# Shaping a nanobody against a cold-shock protein

The starting design is a 117-residue nanobody, modelled with its framework and binding loops against the strands of a cold-shock protein from unclassified Acidobacteriota.

Target sequence: MNATIQQMHRDRGTGSLIGEDGKTYTFRRNAVRDGWFHDLSEGATVTFDAAEPHEKLEAVRVRLVRP

Starting nanobody: QVQLQESGGGLVQAGGSLRLSCKASGIILSTYWTTWYRQAPGKERELVALIRTGGKINTVDSVKGRFTISRDNVQNTVYLEMNNLKPEDTAVYYCNAQSLRRRVSYWGQGTQVTVSS

Backbone model:
């Protein structure tokens, strides 16, 4: 699913994103794939998967989409 | 050339109101996700409100009921109407227009909002 970065909490190694479904998801540094957590910024496009259980609204396999 | 121009910032007393504008040229905002971000001194930039291509809206809990995002497709402008302003709303406010499918993102220069107690 495509998403935009809502906020980075770089001091905690976490972030939040809004998916194309309109829901806010959280992610940790270790959820980032094919790149580095510190390369993510607010307003960047990422792809992600919703982790099970879905009601927790956690993102995994977060990938920066480059132009 | 794509440009986003923010305006409407300024100094206001707590409890006051401001309306920010983000006028776009070179793109049609109704085909973009348009977002207001803000950044207070010493803090990470944060999403405040988002209007998606279909007109659906996201607003963060800290400003819900006080801030309203809207889009005027004729003027190609997105607004942030801010009511009941608080000192913690003091920040530079940025407009962002993003197409997730086209993988492009555009930023305005920011407009300062200062709320005095």
């Amino acid at each position: 699913m495509n998403a935009t970065i809502q906020q980075m909490h770089r001091d905690r190694g976490t972030g939040s994103l809004i998916g194309e479904d309109g829901k806010t998801y959280t992610f940790r540094r270790n959820a980032v794939r094919d790149g580095w957590f510190h390369d993510l910024s607010e307003g960047a496009t990422v792809t992600f998967d919703a982790a099970e259980p879905h009601e927790k609204l956690e993102a995994v396999r977060v990938r920066l989409v480059r132009p | 050339q794509v440009q986003l121009q923010e305006s409407g910032g300024g100094l206001v007393q707590a409890g006051g109101s401001l309306r920010l504008s983000c006028k776009a040229s070179g793109i049609i905002l109704s085909t973009y996700w348009t977002t207001w971000y803000r950044q207070a001194p010493g803090k990470e930039r944060e999403l405040v409100a988002l209007i998606r291509t279909g007109g659906k809206i996201n607003t963060v809990d800290s400003v819900k009921g006080r801030f309203t995002i809207s889009r005027d497709n004729v003027q190609n402008t997105v607004y942030l109407e801010m009511n009941n302003l608080k000192p913690e709303d003091t920040a530079v406010y940025y407009c962002n227009a993003q197409s997730l499918r086209r993988r492009v993102s555009y930023w305005g220069q920011g407009t300062q909002v200062t709320v005095s107690s």

Numbering runs sequentially along each chain, not by an antibody scheme. All structures and binding effects here come from computer prediction, not laboratory measurement.

In the nanobody's framework, Tyr37 hydrogen-bonds to the backbone of target Ile5 and Gly43, Leu47 pairs backbones with target Gln6, and Glu44 forms a salt bridge with target Arg10. Among its loops, CDR1 rests on target Thr4 and Glu20, CDR2 covers target Ile18, and CDR3 reaches from target Asn2 to Val65.

Every mutation is in the nanobody. Each mutant is built from, and compared with, the incumbent, the best design so far.

## Asparagine 96 to valine, glutamine 98 to leucine, arginine 103 to tyrosine

How does a more hydrophobic CDR3 fare?

Result: A predicted loss. Leu98 lies against target Thr4 and Gly43 but cannot make the hydrogen bonds of Gln98. Tyr103 adds target Thr45 to the existing Val65 contact, while Val96 has no steady partner. The missing bonds may outweigh the added packing, though no single mutation can be blamed.

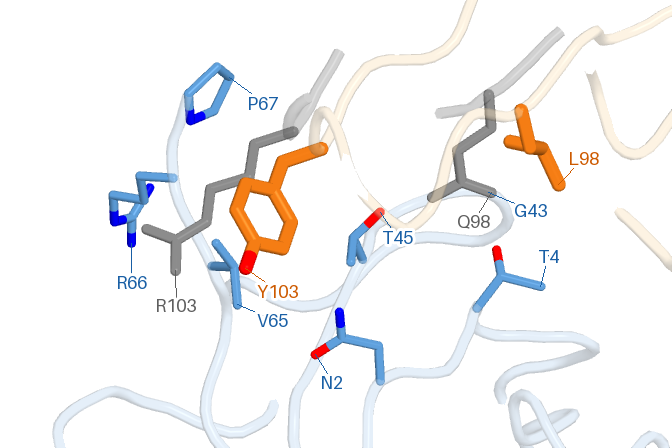
Glutamine 98 to leucine and arginine 103 to tyrosine near target Thr4, Gly43, Thr45 and Val65, with old side chains gray, new ones orange and target residues blue. Throughout, dashed lines are the polar contacts of just the one model drawn; the text follows the consensus of the predictions, so the two can differ.

## Glutamine 98 to threonine

Can a shorter polar residue serve here in CDR3?

Result: The mutant underperforms in silico. Gln98 hydrogen-bonds to target Thr4, Thr45 and the Gly43 backbone, whereas Thr98 only grazes the last two. Its hydroxyl probably lacks the reach and bonding options of an amide.

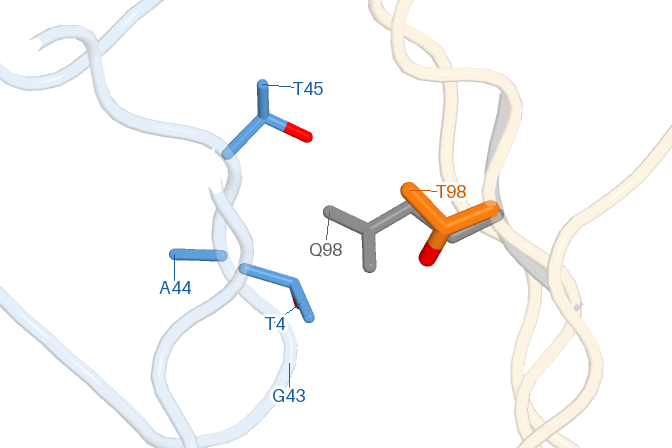
Glutamine 98 to threonine, with target Thr4, Gly43 and Thr45.

## Tryptophan 33 to serine, leucine 50 to threonine, serine 105 to glycine

What if one side chain shrinks in each loop?

Result: This is predicted to be severely damaging, and no reliable binding pose emerges. In the incumbent, Trp33 covers target Thr4 and Glu20, Leu50 meets target Ile18, and Ser105 bonds to the target's Gly43 backbone. Trimming all three plausibly removes too much support.

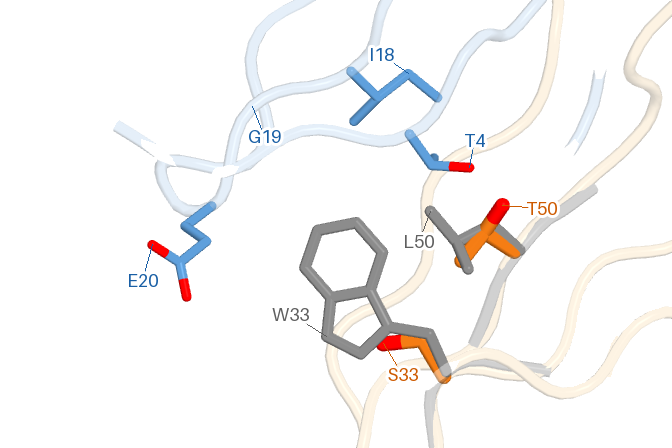
Tryptophan 33 to serine and leucine 50 to threonine, overlaid on the earlier pose, near target Thr4, Ile18 and Glu20.

## Leucine 50 to isoleucine, arginine 52 to lysine, asparagine 96 to leucine

What do two conservative CDR2 mutations and a hydrophobic CDR3 residue bring?

Result: A large predicted loss, with the placement left uncertain. Of the original residues, only Leu50 makes a firm contact, with target Ile18. Isoleucine branches closer to the backbone and may fit differently, but the contacts cannot single out a cause.

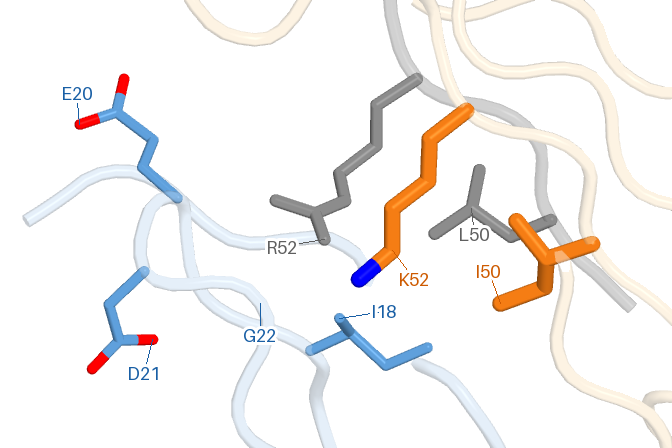
Arginine 52 to lysine and leucine 50 to isoleucine, with target Ile18, Glu20, Asp21 and Gly22.

## Arginine 103 to glycine

What happens when CDR3 gives up a long, charged side chain?

Result: The mutation is predicted to strengthen binding, and the mutant becomes the incumbent. Arg103 rests on target Val65, while Gly103 only brushes target Thr45, Val65 and Pro67. Contacts do not explain the gain. Glycine may let the loop bend more comfortably, or remove repulsion near target Arg66.

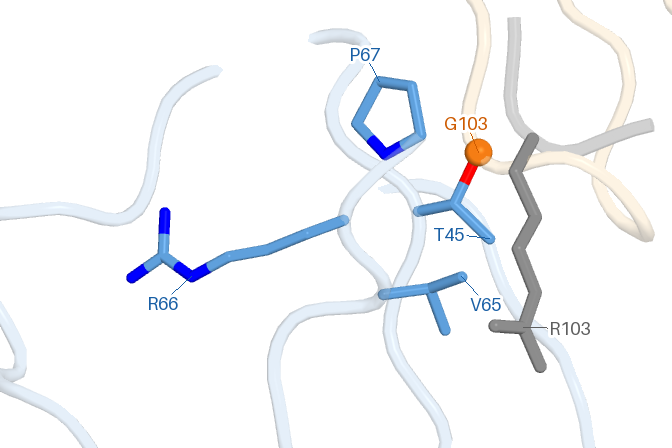
Arginine 103 to glycine, with target Thr45, Val65, Arg66 and Pro67.

## Tryptophan 33 to phenylalanine, leucine 50 to methionine, leucine 100 to asparagine

Can three hydrophobic residues, one per loop, be exchanged together?

Result: The mutant badly underperforms in silico and finds no dependable pose. Phenylalanine offers less surface than Trp33, methionine is floppier than Leu50, and asparagine puts a polar group where Leu100 meets target Asn2, Ala3 and Thr45. Any of these could contribute.

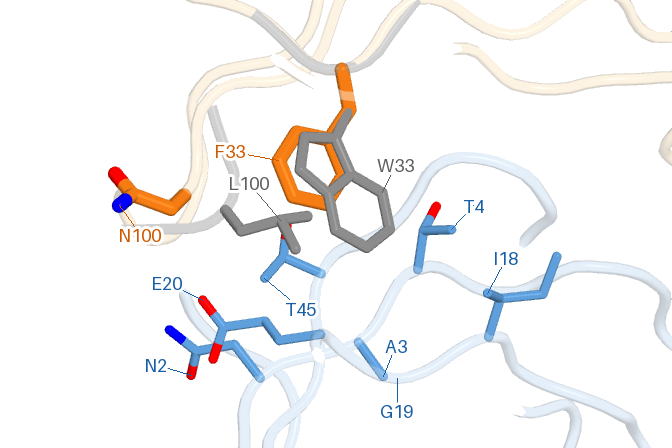
Leucine 100 to asparagine and tryptophan 33 to phenylalanine, overlaid on the earlier pose, near target Asn2, Ala3, Thr4 and Glu20.

## Asparagine 58 to isoleucine, leucine 100 to isoleucine, valine 104 to asparagine

How do isoleucines in CDR2 and CDR3 fare alongside a new amide?

Result: The trio is predicted to be advantageous and is carried forward. Ile58 gives up a hydrogen bond to the target's Gly22 backbone but nestles against Ile18 and Gly22. Ile100 gains a backbone hydrogen bond to target Asn2 and contact with Thr4, keeping Ala3 and Thr45. Asn104, like valine, merely skims target Pro67. Better nonpolar fit may explain the shared gain.

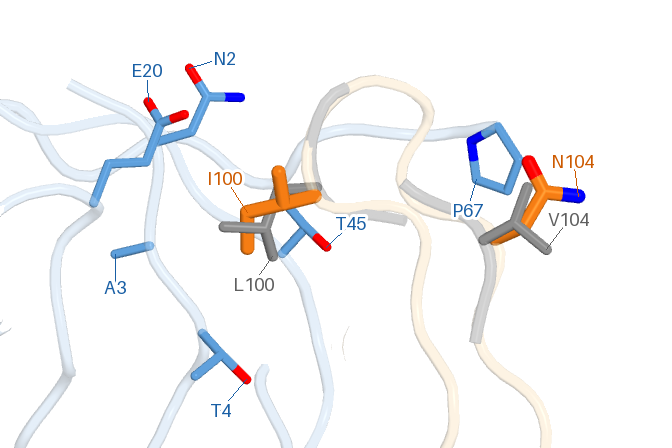
Leucine 100 to isoleucine and valine 104 to asparagine, with target Asn2, Ala3, Thr4, Thr45 and Pro67.

## Isoleucine 100 to tyrosine

Does an aromatic ring suit this CDR3 position?

Result: The mutation is predicted to weaken binding greatly. Tyr100 still touches target Asn2, Ala3 and Thr45 and bonds to the Thr4 backbone, but the backbone bond to Asn2 disappears. The bulky ring may shift the loop out of its preferred position.

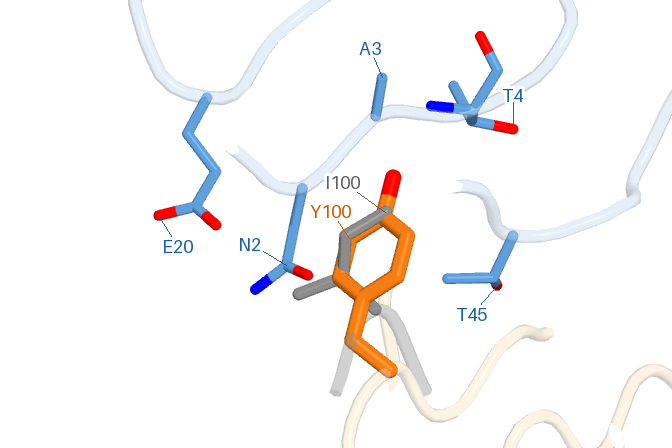
Isoleucine 100 to tyrosine, with target Asn2, Ala3, Thr4 and Thr45.

## Arginine 52 to glutamine, isoleucine 100 to leucine, serine 105 to aspartate

What if leucine returns to CDR3 while the nanobody becomes more negative?

Result: A steep predicted loss. Gln52 and Asp105 lose their predecessors' hydrogen bonds to the target backbone, at Glu20 and Gly43 respectively. Aspartate, unlike serine, cannot normally donate to a carbonyl. Leu100 keeps the bond to target Asn2 but trades Ala3 and Thr4 for Glu20. A new bond from nanobody Lys56 to the target's Asp21 backbone apparently cannot compensate.

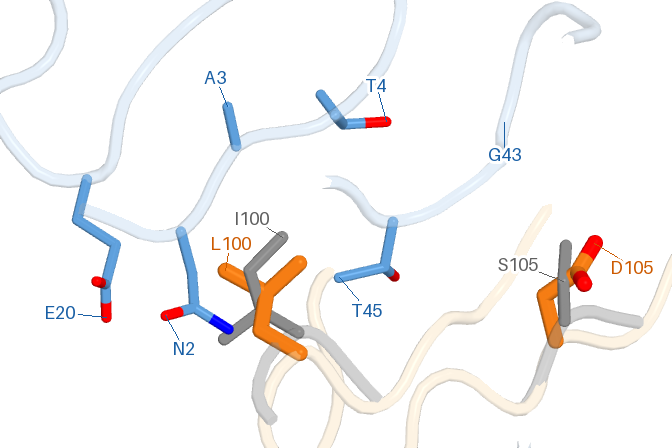
Isoleucine 100 to leucine and serine 105 to aspartate, with target Asn2, Thr4, Glu20 and Gly43.

## Glutamine 98 to asparagine, isoleucine 100 to leucine, glycine 103 to arginine

How does a shorter amide combine with two original CDR3 residues?

Result: The combination is predicted to be highly damaging, leaving no trustworthy pose. It reverses the favorable glycine mutation and removes the isoleucine lying on target Ala3, Thr4 and Thr45. Asn98 therefore cannot be judged separately.

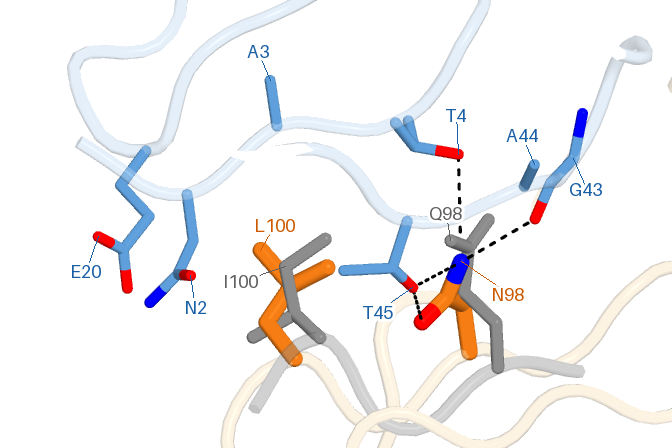
Glutamine 98 to asparagine and isoleucine 100 to leucine, with target Ala3, Thr4, Gly43 and Thr45.

## Glycine 54 to aspartate

Does a negative charge at this CDR2 position matter?

Result: It is predicted to be tolerated, with essentially no change. Neither residue touches the target consistently, so the charge probably faces solvent. The incumbent keeps glycine.

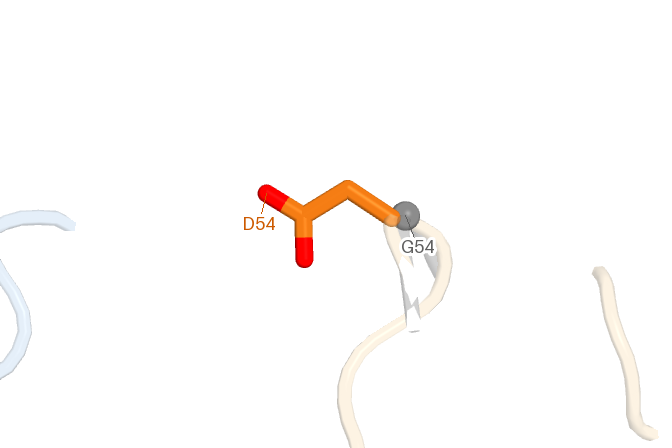
Glycine 54 to aspartate, with no target residue close enough to draw.

## Threonine 31 to asparagine, glutamine 98 to asparagine, serine 99 to asparagine

What do three asparagines across CDR1 and CDR3 do?

Result: The mutant outperforms in silico and takes over as incumbent. Asn98 preserves glutamine's hydrogen bonds to target Thr4, Thr45 and Gly43. Asn99 loses serine's backbone bond to target Thr45, and position 31 stays out of steady contact. The contacts leave the gain unexplained, but show that a shorter amide can reach the same partners.

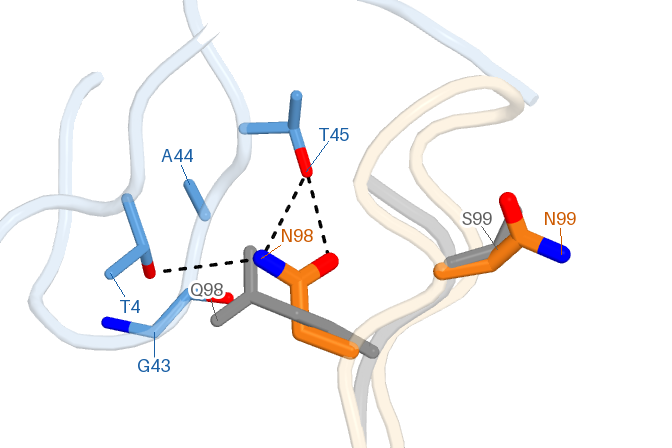
Glutamine 98 to asparagine and serine 99 to asparagine, with target Thr4, Gly43 and Thr45.

## Tryptophan 33 to tyrosine

Can one aromatic residue replace another in CDR1?

Result: A large predicted loss. Trp33 spans target Thr4 and Glu20, whereas Tyr33 scarcely reaches Glu20. Nanobody Leu50 also parts from target Ile18, and nanobody Glu44 from target Met8. The broad indole ring seems to help seat the wider interface.

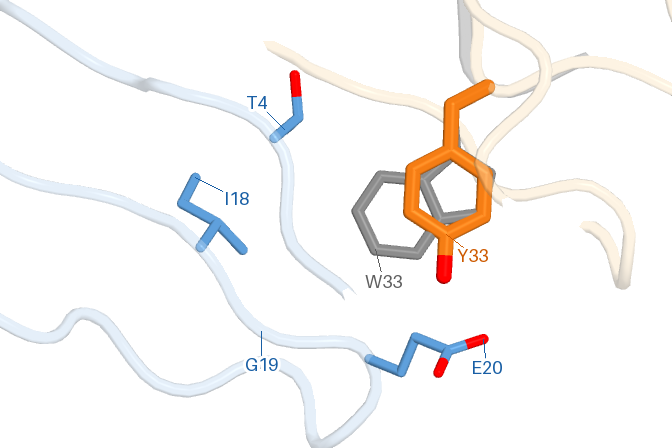
Tryptophan 33 to tyrosine, with target Thr4, Ile18 and Glu20.

## Leucine 50 to tyrosine, asparagine 99 to valine, asparagine 104 to glutamate

How does a ring in CDR2 fare with two CDR3 replacements?

Result: Binding is predicted to weaken sharply, and no clear pose forms. The two asparagines only graze target Thr45 and Pro67, while Leu50 sits against target Ile18. Crowding by tyrosine is one possibility, although the CDR3 mutations could also reshape their loop.

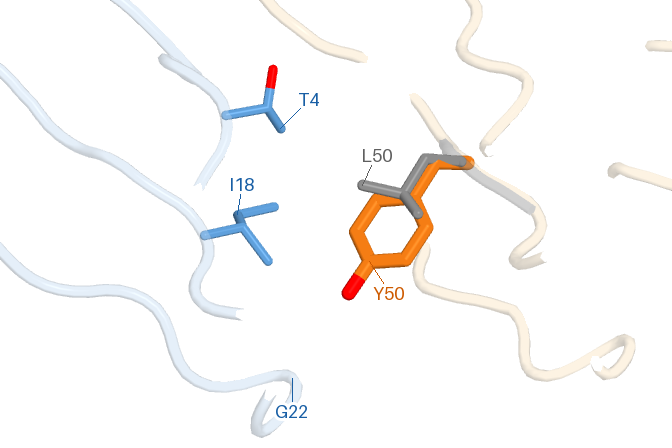
Leucine 50 to tyrosine, with target Thr4, Ile18 and Gly22.

## Glycine 103 to serine, asparagine 104 to serine, serine 105 to arginine

What follows from rewriting three consecutive CDR3 residues?

Result: The mutant underperforms in silico by a wide margin. Ser103 gains contact with target Arg66 and Pro67, while Ser104 has no steady partner. Arg105 leans on target Ala44 in place of serine's bond to the Gly43 backbone, and nanobody Glu44 leaves target Met8. Losing that bond and glycine's flexibility may both matter.

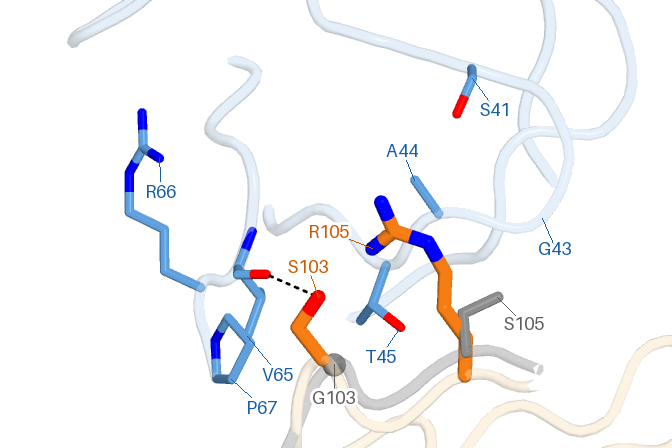
Glycine 103 to serine and serine 105 to arginine, with target Gly43, Ala44, Arg66 and Pro67.

## Asparagine 98 to leucine, asparagine 99 to serine, arginine 102 to leucine

How does CDR3 take two leucines and a restored serine?

Result: They are predicted to be very damaging, with no convincing pose. Asn99 and Arg102 touch the target only lightly, but Asn98 bonds to target Thr4, Thr45 and Gly43. Leucine's side chain cannot do so, making it a plausible but unisolated cause.

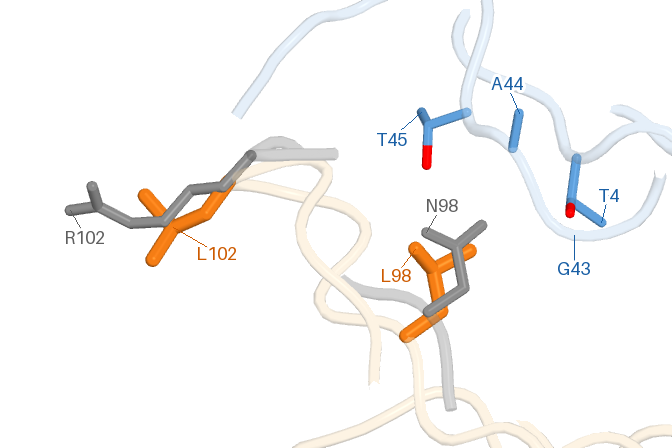
Asparagine 98 to leucine and arginine 102 to leucine, with target Thr4, Gly43 and Thr45.

## Glycine 54 to aspartate

Does this CDR2 mutation behave differently on the current incumbent?

Result: The predicted effect is again neutral. Neither glycine nor aspartate has a lasting target contact, and the incumbent stands.

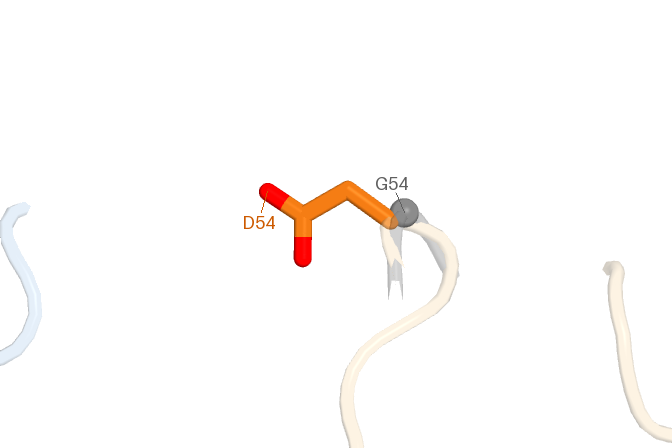
Glycine 54 to aspartate, with no target residue within drawing range.

## Leucine 50 to phenylalanine, isoleucine 58 to asparagine, glycine 103 to methionine

What if two side chains grow while a CDR2 asparagine returns?

Result: A heavy predicted loss, without a reliable pose. Leu50 and Ile58 both lie on target Ile18, so that hydrophobic cluster is altered twice. Methionine also replaces the flexible glycine near target Val65. These effects cannot be separated.

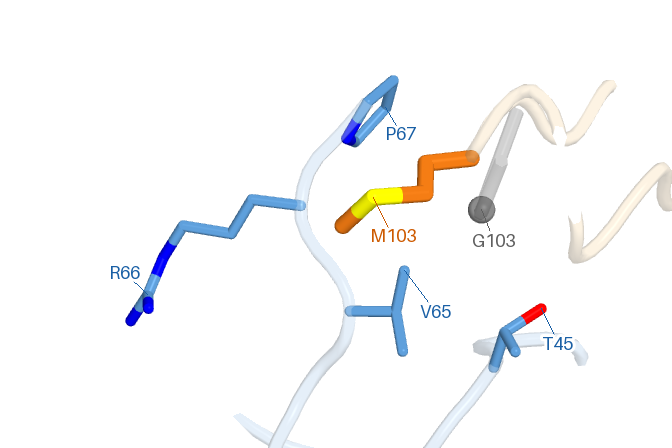
Glycine 103 to methionine, overlaid on the earlier pose, near target Thr45, Val65, Arg66 and Pro67.

## Leucine 50 to glutamine

Can this CDR2 position take a polar residue of similar size?

Result: The mutation is predicted to weaken binding. Gln50 abandons target Ile18 and hydrogen-bonds to target Thr4, which loses its bond to nanobody Asn98 and its contact with nanobody Ile100. Nanobody Arg52 and Trp107 gain contacts with target Gly19 and Gly43 respectively. Even so, the new amide seems to compete for an already engaged partner while sacrificing hydrophobic packing.

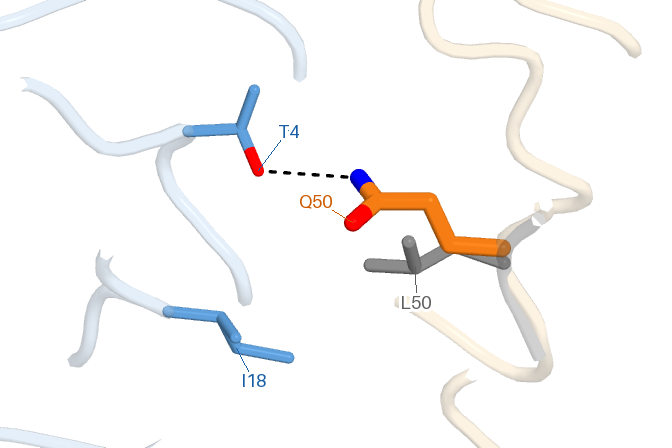
Leucine 50 to glutamine, with target Thr4 and Ile18.

## The resulting design

The best design is the incumbent established by the three asparagine mutations. It carries Asn31, Ile58, Asn98, Asn99, Ile100, Gly103 and Asn104, and far outperforms the start in silico, with a confidently modelled interface.

Final nanobody: QVQLQESGGGLVQAGGSLRLSCKASGIILSNYWTTWYRQAPGKERELVALIRTGGKIITVDSVKGRFTISRDNVQNTVYLEMNNLKPEDTAVYYCNANNIRRGNSYWGQGTQVTVSS

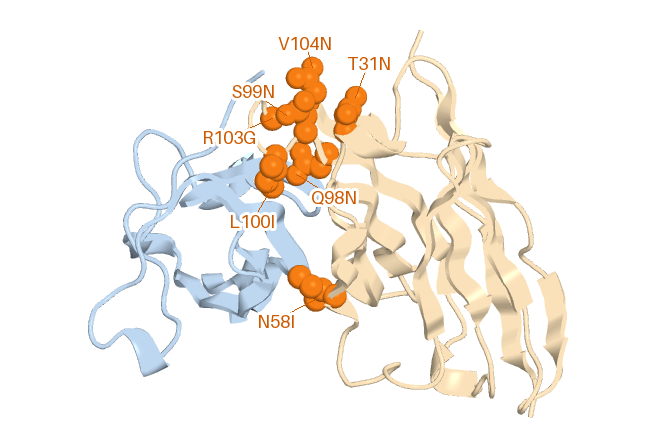
The final complex, with the target pale blue, the nanobody pale orange and side chains that differ from the start as orange spheres.

## What does this target want from a binder?

The predictions favor hydrophobic cover on the target's strands: broad Trp33 over target Thr4 and Glu20, Leu50 and Ile58 against target Ile18, and compact Ile100 on target Ala3, Thr4 and Thr45. Both isoleucines arrive in one mutant, so their separate contributions are uncertain.

They also favor well-placed hydrogen bonds: an amide at nanobody position 98 for target Thr4, Thr45 and Gly43, with Ser105 and Arg52 reaching the target backbone at Gly43 and Glu20. Glycine is preferred at nanobody position 103, while position 54 accepts aspartate. The nanobody's Tyr37, Glu44, Arg45, Glu46, Leu47 and Trp107 carry the framework side of the interface, though none is tested by mutation.

The predictions argue against tyrosine at nanobody positions 33 and 100, threonine or leucine at 98, and replacing Leu50. Every mutant altered at 50 underperforms, although only glutamine is tested alone. On this target, a similar-looking residue or an added contact is no guarantee of a predicted gain.